Q: The target is an FCP1 homology domain-containing protein from Bacteroidota, possibly just one domain of it: MLIFLDIDGVLVPAKSWQRPEILKDGFPAFSPGAVKALNQILKGDVRVVLTTSHKAHHSIVEWKNIFKERGLDITSLLTLPDNIANLNRKDEIVNWKKTNDVSEKILIIDDDKSLHELPAFLKDKWLETSSHIGLTNSHLHKMESILELQSDLTQ

The starting nanobody, numbered sequentially along its chain, is: QVQLVESGGGLVQAGGSLRLSCAASGSTFSTAAMGWYRQAPGKQRELVATIDSKLDTLYADSVKGRFTISRDNAKNTVYLQMNSLKPEDTAVYYCRHSDWDGGRFNMYWGQGTQVTVSS

Computed backbone of the complex, before any changes:
């Protein structure tokens, strides 16, 4: 399975009046509900591709440590390239998919509204989060449904 | 926008001491988490020490007991006291600032200061 994973508006709720604590490593705490939901689907062979606007601030090793300190053990972690061209999120994901071979099931977890313009074959793989709530455990059945639909179609 | 200026780097003999400073401007300093990172030639950048707004600290195992991070919120400055320096401590040392600005989490890096420890 390959997961395109955002942080802001997914793991770290945006525009909240109760901002997450900044932990000792200098990055915000993750929502407990998001951590719980992700741990249910991070079983087996999972590649994670970070889409976050923060991606250039840390190395892959530093990102793995940030996730591990928050209860997420990610063994295969990548990031999108630096967004030098100021592409929207949709174009960043589409461009990455054009240049990278993906044979596994895809899940996109992101709050970015540009993803409404995804090609149909990627749009059906998108779990839209509310920016101010983020990912919750109530999304678990929808994430599982998105993945199960790809089993029947081999896509 | 936050600007960070590191100082206090230089050449020192093994067993010696240096004190790095990082002056911050352009934001509220007292709420920020501050940190020191280093990058040796051909290596990935690594965490050295961090200090949050509650004065809680984190150190890399390789520097524990030798390095001390501190902050002076009145001067908008974070410090790294480096004692018992080893040749392995030779690197460019970077200051990092992270905080909330409105509803957005931001991270800023300084340009770095060179530390060279000779045997």

A: All structures and outcomes here come from computed predictions, not from measured binding.

Q: Would M107E, in CDR3, hurt how this binder sticks to the target?

A: No, it should help, actually. The methionine packs against target F27, H54, H57 and H58. Glutamate leaves F27 but stays against the histidines and hydrogen bonds to H54 and H58, so a polar partner probably suits this cluster. The pose shifts too, costing binder K54 its salt bridge with target E21. This variant becomes the running best.

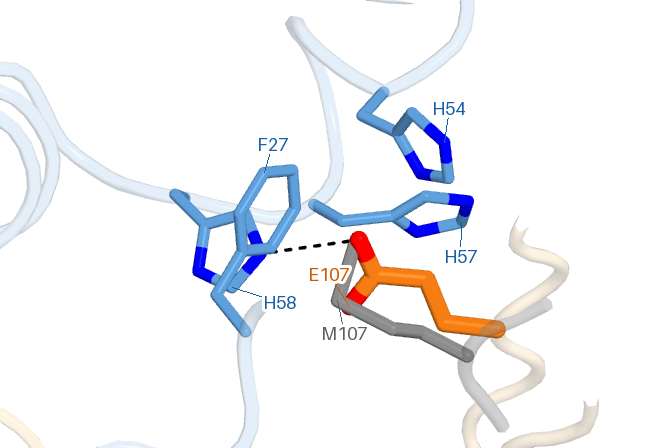
M107E, with the old side chain in gray, the new one in orange, and target F27, H54, H57 and H58 in blue. In every panel, a dashed line is a polar contact in that particular model; some don't hold up in repeat predictions, and the text doesn't count them.

Q: Is E107G expected to be affinity-enhancing or affinity-reducing?

A: Expected to be strongly reducing. Glycine has no side chain to pack or hydrogen bond with the target histidines, and no reliable pose emerges. E107 stays.

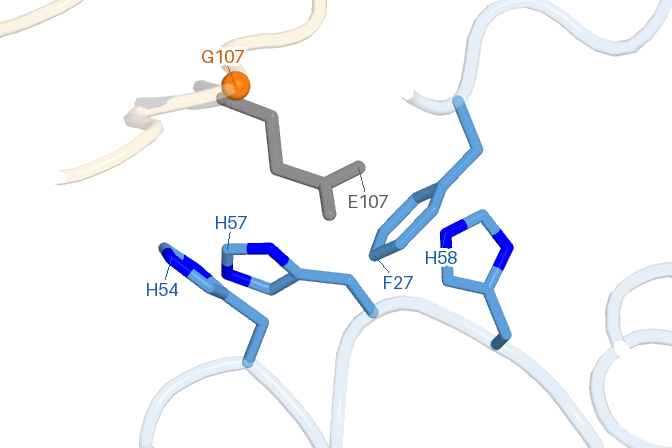
E107G beside target F27, H54, H57 and H58.

Q: Rank F105I, in CDR3, against the running best: which binds the target more strongly?

A: The running best, by a wide predicted margin. The phenylalanine rests against target I22, F27, P28 and H54, while the variant has no dependable placement. Isoleucine is also hydrophobic, but its shorter, branched shape probably cannot replace a flat ring.

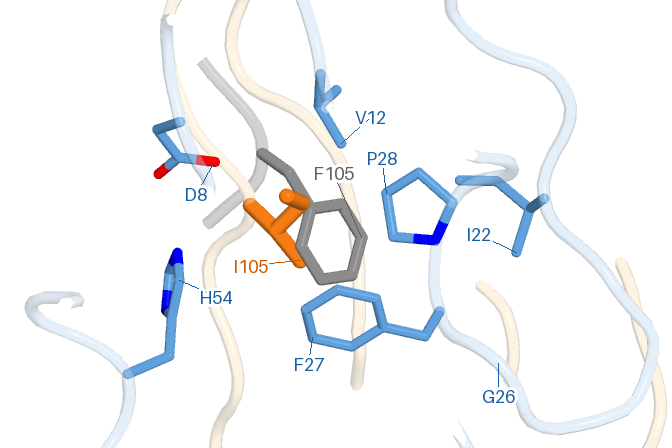
F105I among target I22, F27, P28 and H54.

Q: Tell me whether the variant with T31D in CDR1, D56N in CDR2 and R96Y in CDR3 gains or loses affinity.

A: It is predicted to gain affinity. Y96 keeps the arginine's hydrogen bond to the backbone of target G26. D31 and N56 brush target R19 and K24 respectively, where their predecessors have no steady contact. The pose shifts: binder K54 regains its salt bridge with target E21, binder T50 bonds to the target K24 backbone, and binder L47 bonds through its backbone to target E62, which loses its salt bridge with binder R45. No single mutation can take the credit, and all three enter the running best.

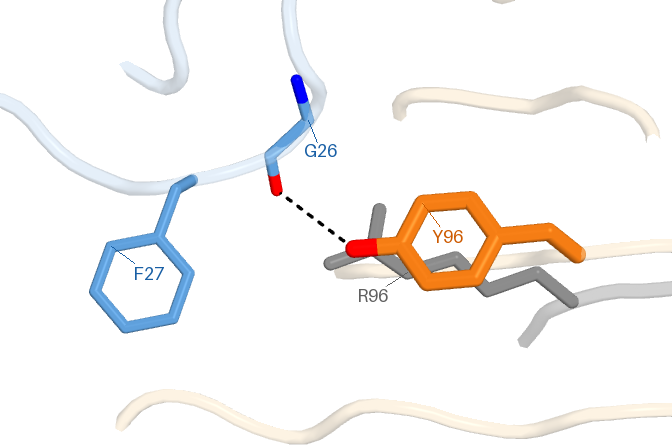
R96Y next to target G26 and F27.

Q: Would F105R hurt how this binder sticks to the target?

A: Yes, it's predicted to hurt badly. The ring now lies against target I22, G26, F27, P28 and H54. Arginine brings a flexible, charged chain to that largely nonpolar patch, which may be why the binder finds no convincing pose.

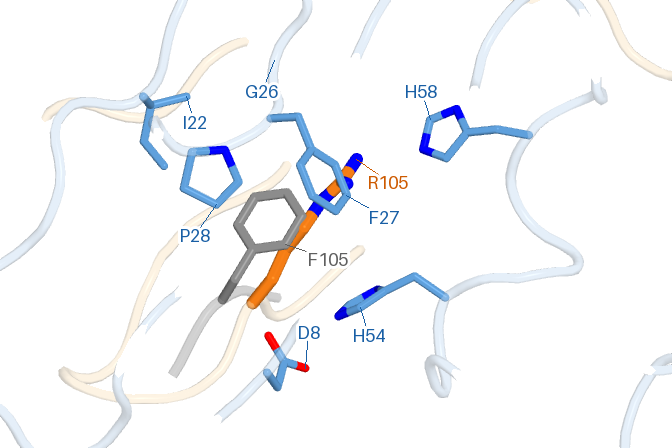
F105R laid onto the earlier design's pose, near target I22, G26, F27, P28 and H54.

Q: Is L58K, in CDR2, expected to be affinity-enhancing or affinity-reducing?

A: Expected to be sharply reducing. Leucine packs against target K24 and D25; lysine instead hydrogen bonds to the backbone of target I22. The pose moves, and binder L47, T50 and K54 lose their polar links to the target. The leucine's packing seems worth more than the new bond.

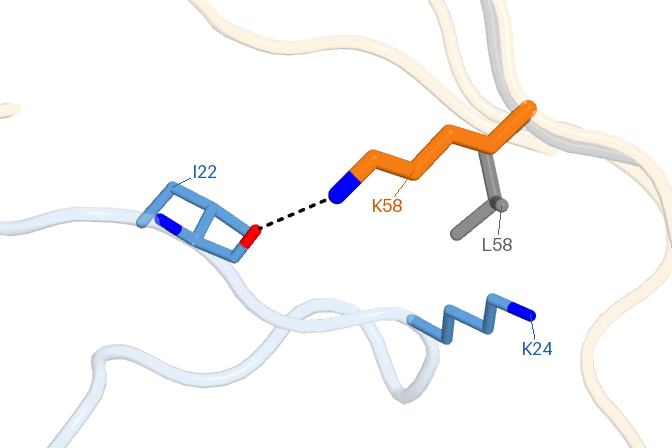
L58K with the old binder laid onto the new pose, beside target I22 and K24.

Q: How does E107N rank against the running best?

A: The running best should bind far more strongly. Its glutamate now hydrogen bonds to target H54, H57 and H58 and packs on F27. Asparagine can form hydrogen bonds too, but it is shorter and uncharged, and the variant cannot be placed confidently. Reach, charge or both may matter.

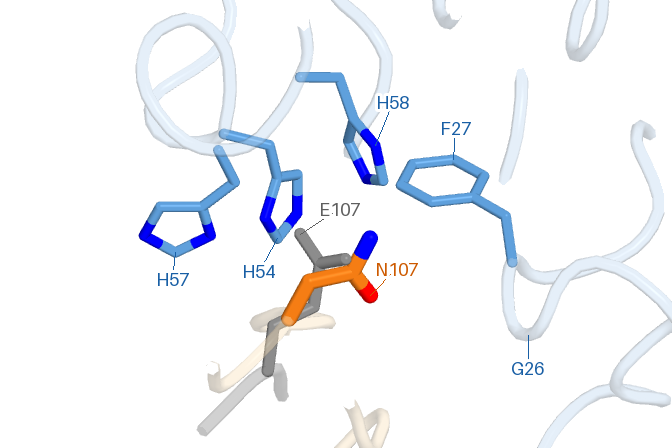
E107N facing target F27, H54, H57 and H58.

Q: Does the S98F variant, changed in CDR3, gain or lose affinity?

A: It loses a great deal of predicted affinity, and its pose is uncertain. The serine hydrogen bonds to the backbone of target G26. Phenylalanine has no hydroxyl and probably crowds that loop.

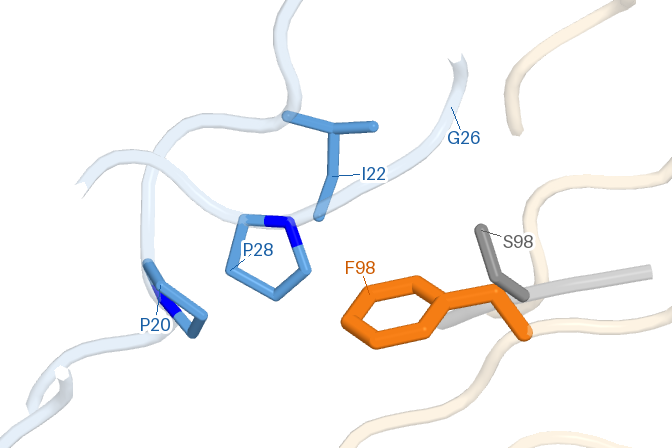
S98F near target P20, I22, G26 and P28.

Q: Would T50S, in CDR2, hurt binding?

A: Yes, it's predicted to hurt a lot. Serine keeps the threonine's hydrogen bond to the backbone of target K24, so the contacts don't explain the drop. The missing methyl group might help fill space or orient the hydroxyl.

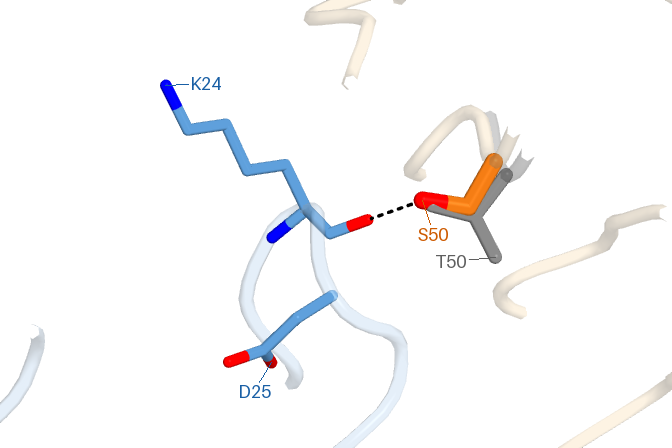
T50S alongside target K24 and D25.

Q: Is E107W expected to enhance or reduce affinity?

A: Expected to reduce it greatly, with no trustworthy pose. Tryptophan replaces the carboxylate bonded to the target histidines with a bulky ring system that probably fits poorly among them.

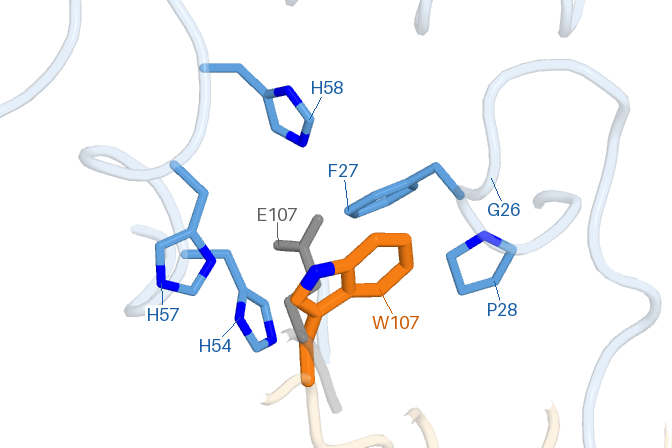
E107W by target F27, H54, H57 and H58.

Q: Rank D52E in CDR2, together with Y96V and G103L in CDR3, against the running best.

A: The running best appears much stronger. In it, binder D52 packs on target K24, Y96 bonds to the target G26 backbone, and G103 grazes target A14 and K15. The variant lengthens the first, removes the second's ring and hydroxyl, and adds bulk to the third. It has no reliable pose, and the effects can't be separated.

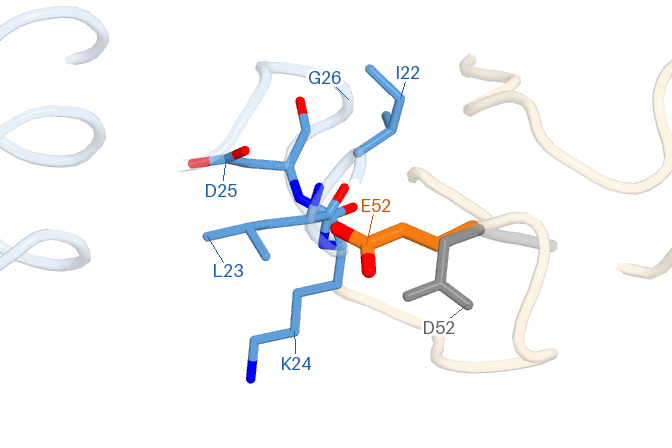
D52E laid onto the earlier design's pose, next to target I22 through G26.

Q: Tell me whether the D52G variant gains or loses affinity.

A: It is expected to lose heavily. Glycine gives up the packing on target K24. Binder K54 also loses its salt bridge with target E21, and binder E107 its bond to target H57. A side chain here may help steady CDR2.

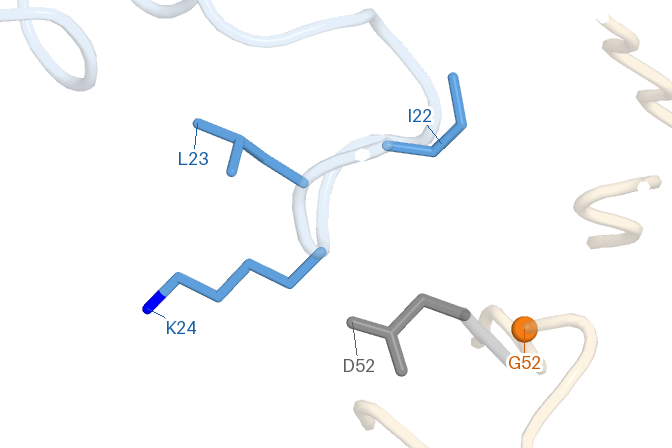
D52G beside target I22, L23 and K24.

Q: Would D52Y hurt how this binder sticks?

A: Yes, severely, according to the prediction. Tyrosine packs on target L23 as well as K24, yet binder K54 parts from target E21, and binder L58 from target D25. The ring may gain its own contact at its neighbors' expense.

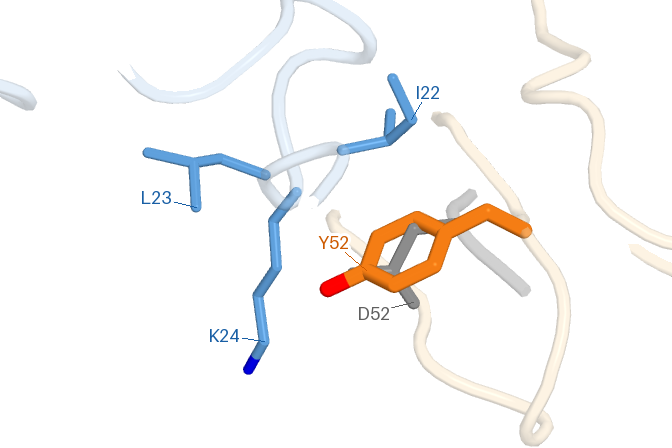
D52Y with target I22, L23 and K24.

Q: Is D52S expected to be affinity-enhancing or affinity-reducing?

A: Expected to be enhancing. Where aspartate packs on target K24, serine only skims I22, L23 and K24, and binder T50 gains packing on target D25. Given glycine and tyrosine, a small polar side chain seems to fit best, and dropping a negative charge near target E21 and D25 may help. D52S joins the running best.

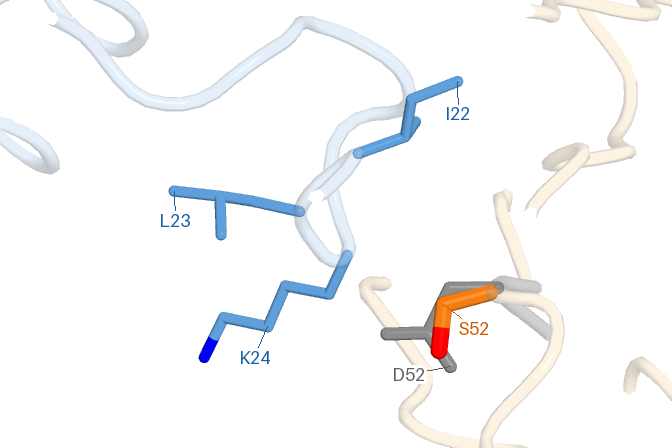
D52S next to target I22, L23 and K24.

Q: Which binds more strongly, the running best or a variant with I51M and L58S in CDR2 and S98Y in CDR3?

A: The running best is predicted to be far stronger. Y98 keeps the bond to the target G26 backbone and adds packing on I22, G26, F27 and P28. But M51 loses a faint touch on target K24, and S58 only grazes K24, giving up the leucine's packing. The pose shifts, breaking binder T50's bond to the K24 backbone. Any of the mutations could be responsible.

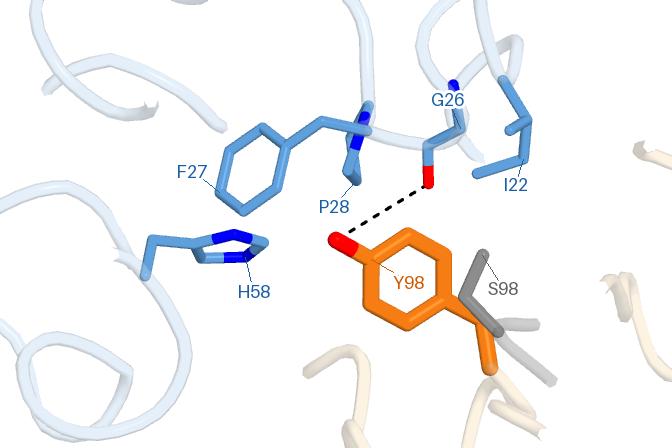
S98Y among target I22, G26, F27, P28 and H58.

Q: Does combining T50E, S52D and L58H, all in CDR2, gain or lose affinity?

A: It loses much of its predicted affinity and has no credible pose. The residues being replaced all face the target loop around K24, with binder T50 and L58 packing on D25. New acidic groups near that aspartate could be repelled, though this variant can't isolate a cause.

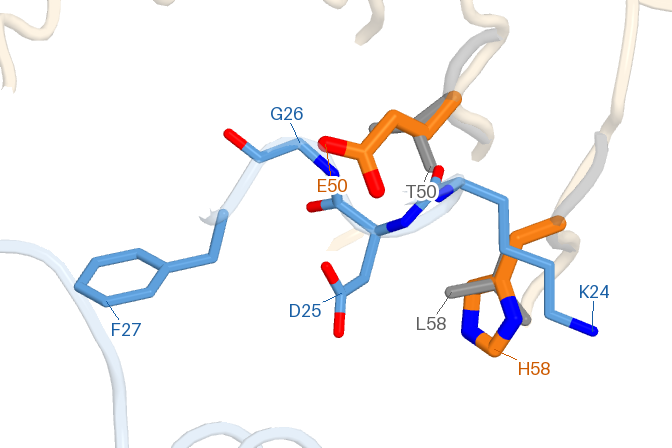
L58H and T50E laid onto the earlier design's pose, by target K24, D25, G26 and F27.

Q: Would F105W hurt binding?

A: Yes, it's predicted to hurt, though less than isoleucine or arginine. Tryptophan keeps the packing on target F27, P28 and H54, reaches W63, and hydrogen bonds to the G26 backbone. However, binder Y37 loses its hydrogen bond to target H58, and binder T50 its packing on target D25. An aromatic ring seems to suit the site, but a larger one may disturb nearby contacts.

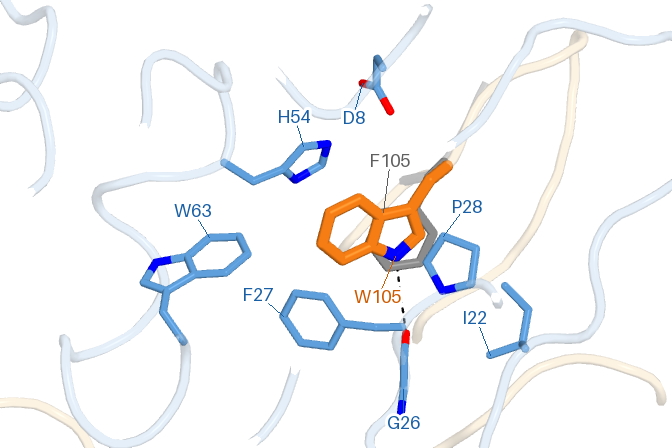
F105W amid target G26, F27, P28, H54 and W63.

Q: Is S98Q expected to enhance or reduce affinity?

A: Expected to reduce it markedly. Glutamine still bonds to the target G26 backbone, but the pose shifts, and binder Y37, L47 and T50 lose their bonds to target H58, E62 and K24, respectively. Making the same bond with a longer side chain probably displaces the binder.

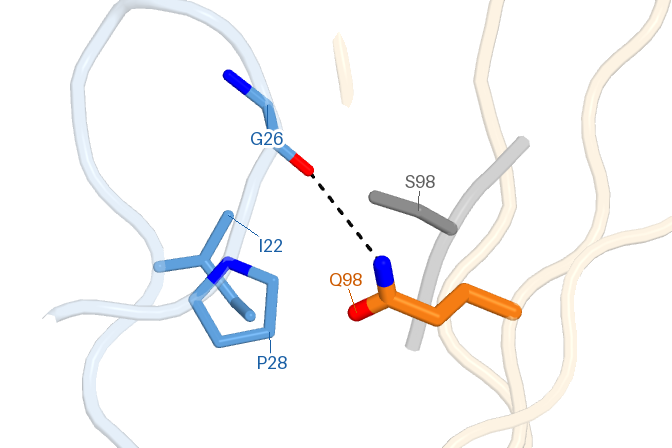
S98Q near target I22, G26 and P28.

Q: Which design comes out best overall?

A: The one carrying T31D, D52S, D56N, R96Y and M107E. It is predicted to bind far better than the start, with a confidently modelled interface: QVQLVESGGGLVQAGGSLRLSCAASGSTFSDAAMGWYRQAPGKQRELVATISSKLNTLYADSVKGRFTISRDNAKNTVYLQMNSLKPEDTAVYYCYHSDWDGGRFNEYWGQGTQVTVSS

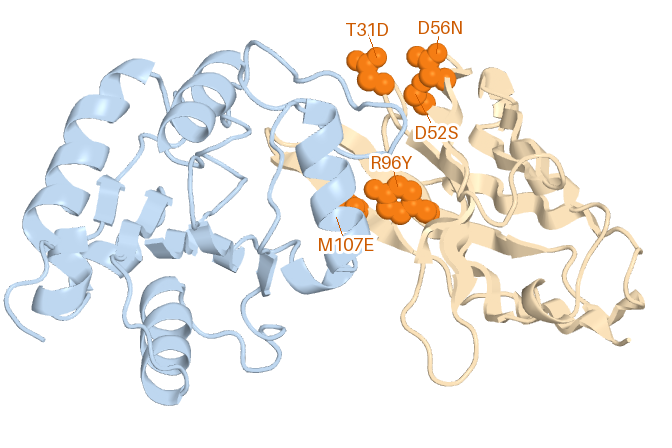
The whole final complex, with the target in pale blue, the binder in pale orange, and side chains that differ from the start as orange spheres.

Q: What does this target want from a binder?

A: The predictions favor glutamate at binder position 107, hydrogen bonding to target H54, H57 and H58, and phenylalanine at 105, lying against target G26, F27, P28 and H54. Along the target's K24 to G26 stretch, they favor threonine at 50 and serine at 98 for backbone hydrogen bonds, leucine at 58 for packing, and a small serine at 52.

In the final model, binder Y96 also bonds to the target G26 backbone, binder D31 and K54 form salt bridges with target R19 and E21, and binder W100 packs on target V12, R19 and P20. None of these is tested alone.

The predictions disfavor glycine at 52 or 107, bulky rings at 52, 98 or 107, and positive charge at 58 or 105. Even conservative swaps such as T50S can be costly, and a residue's extra contacts tend not to pay when its neighbors lose theirs.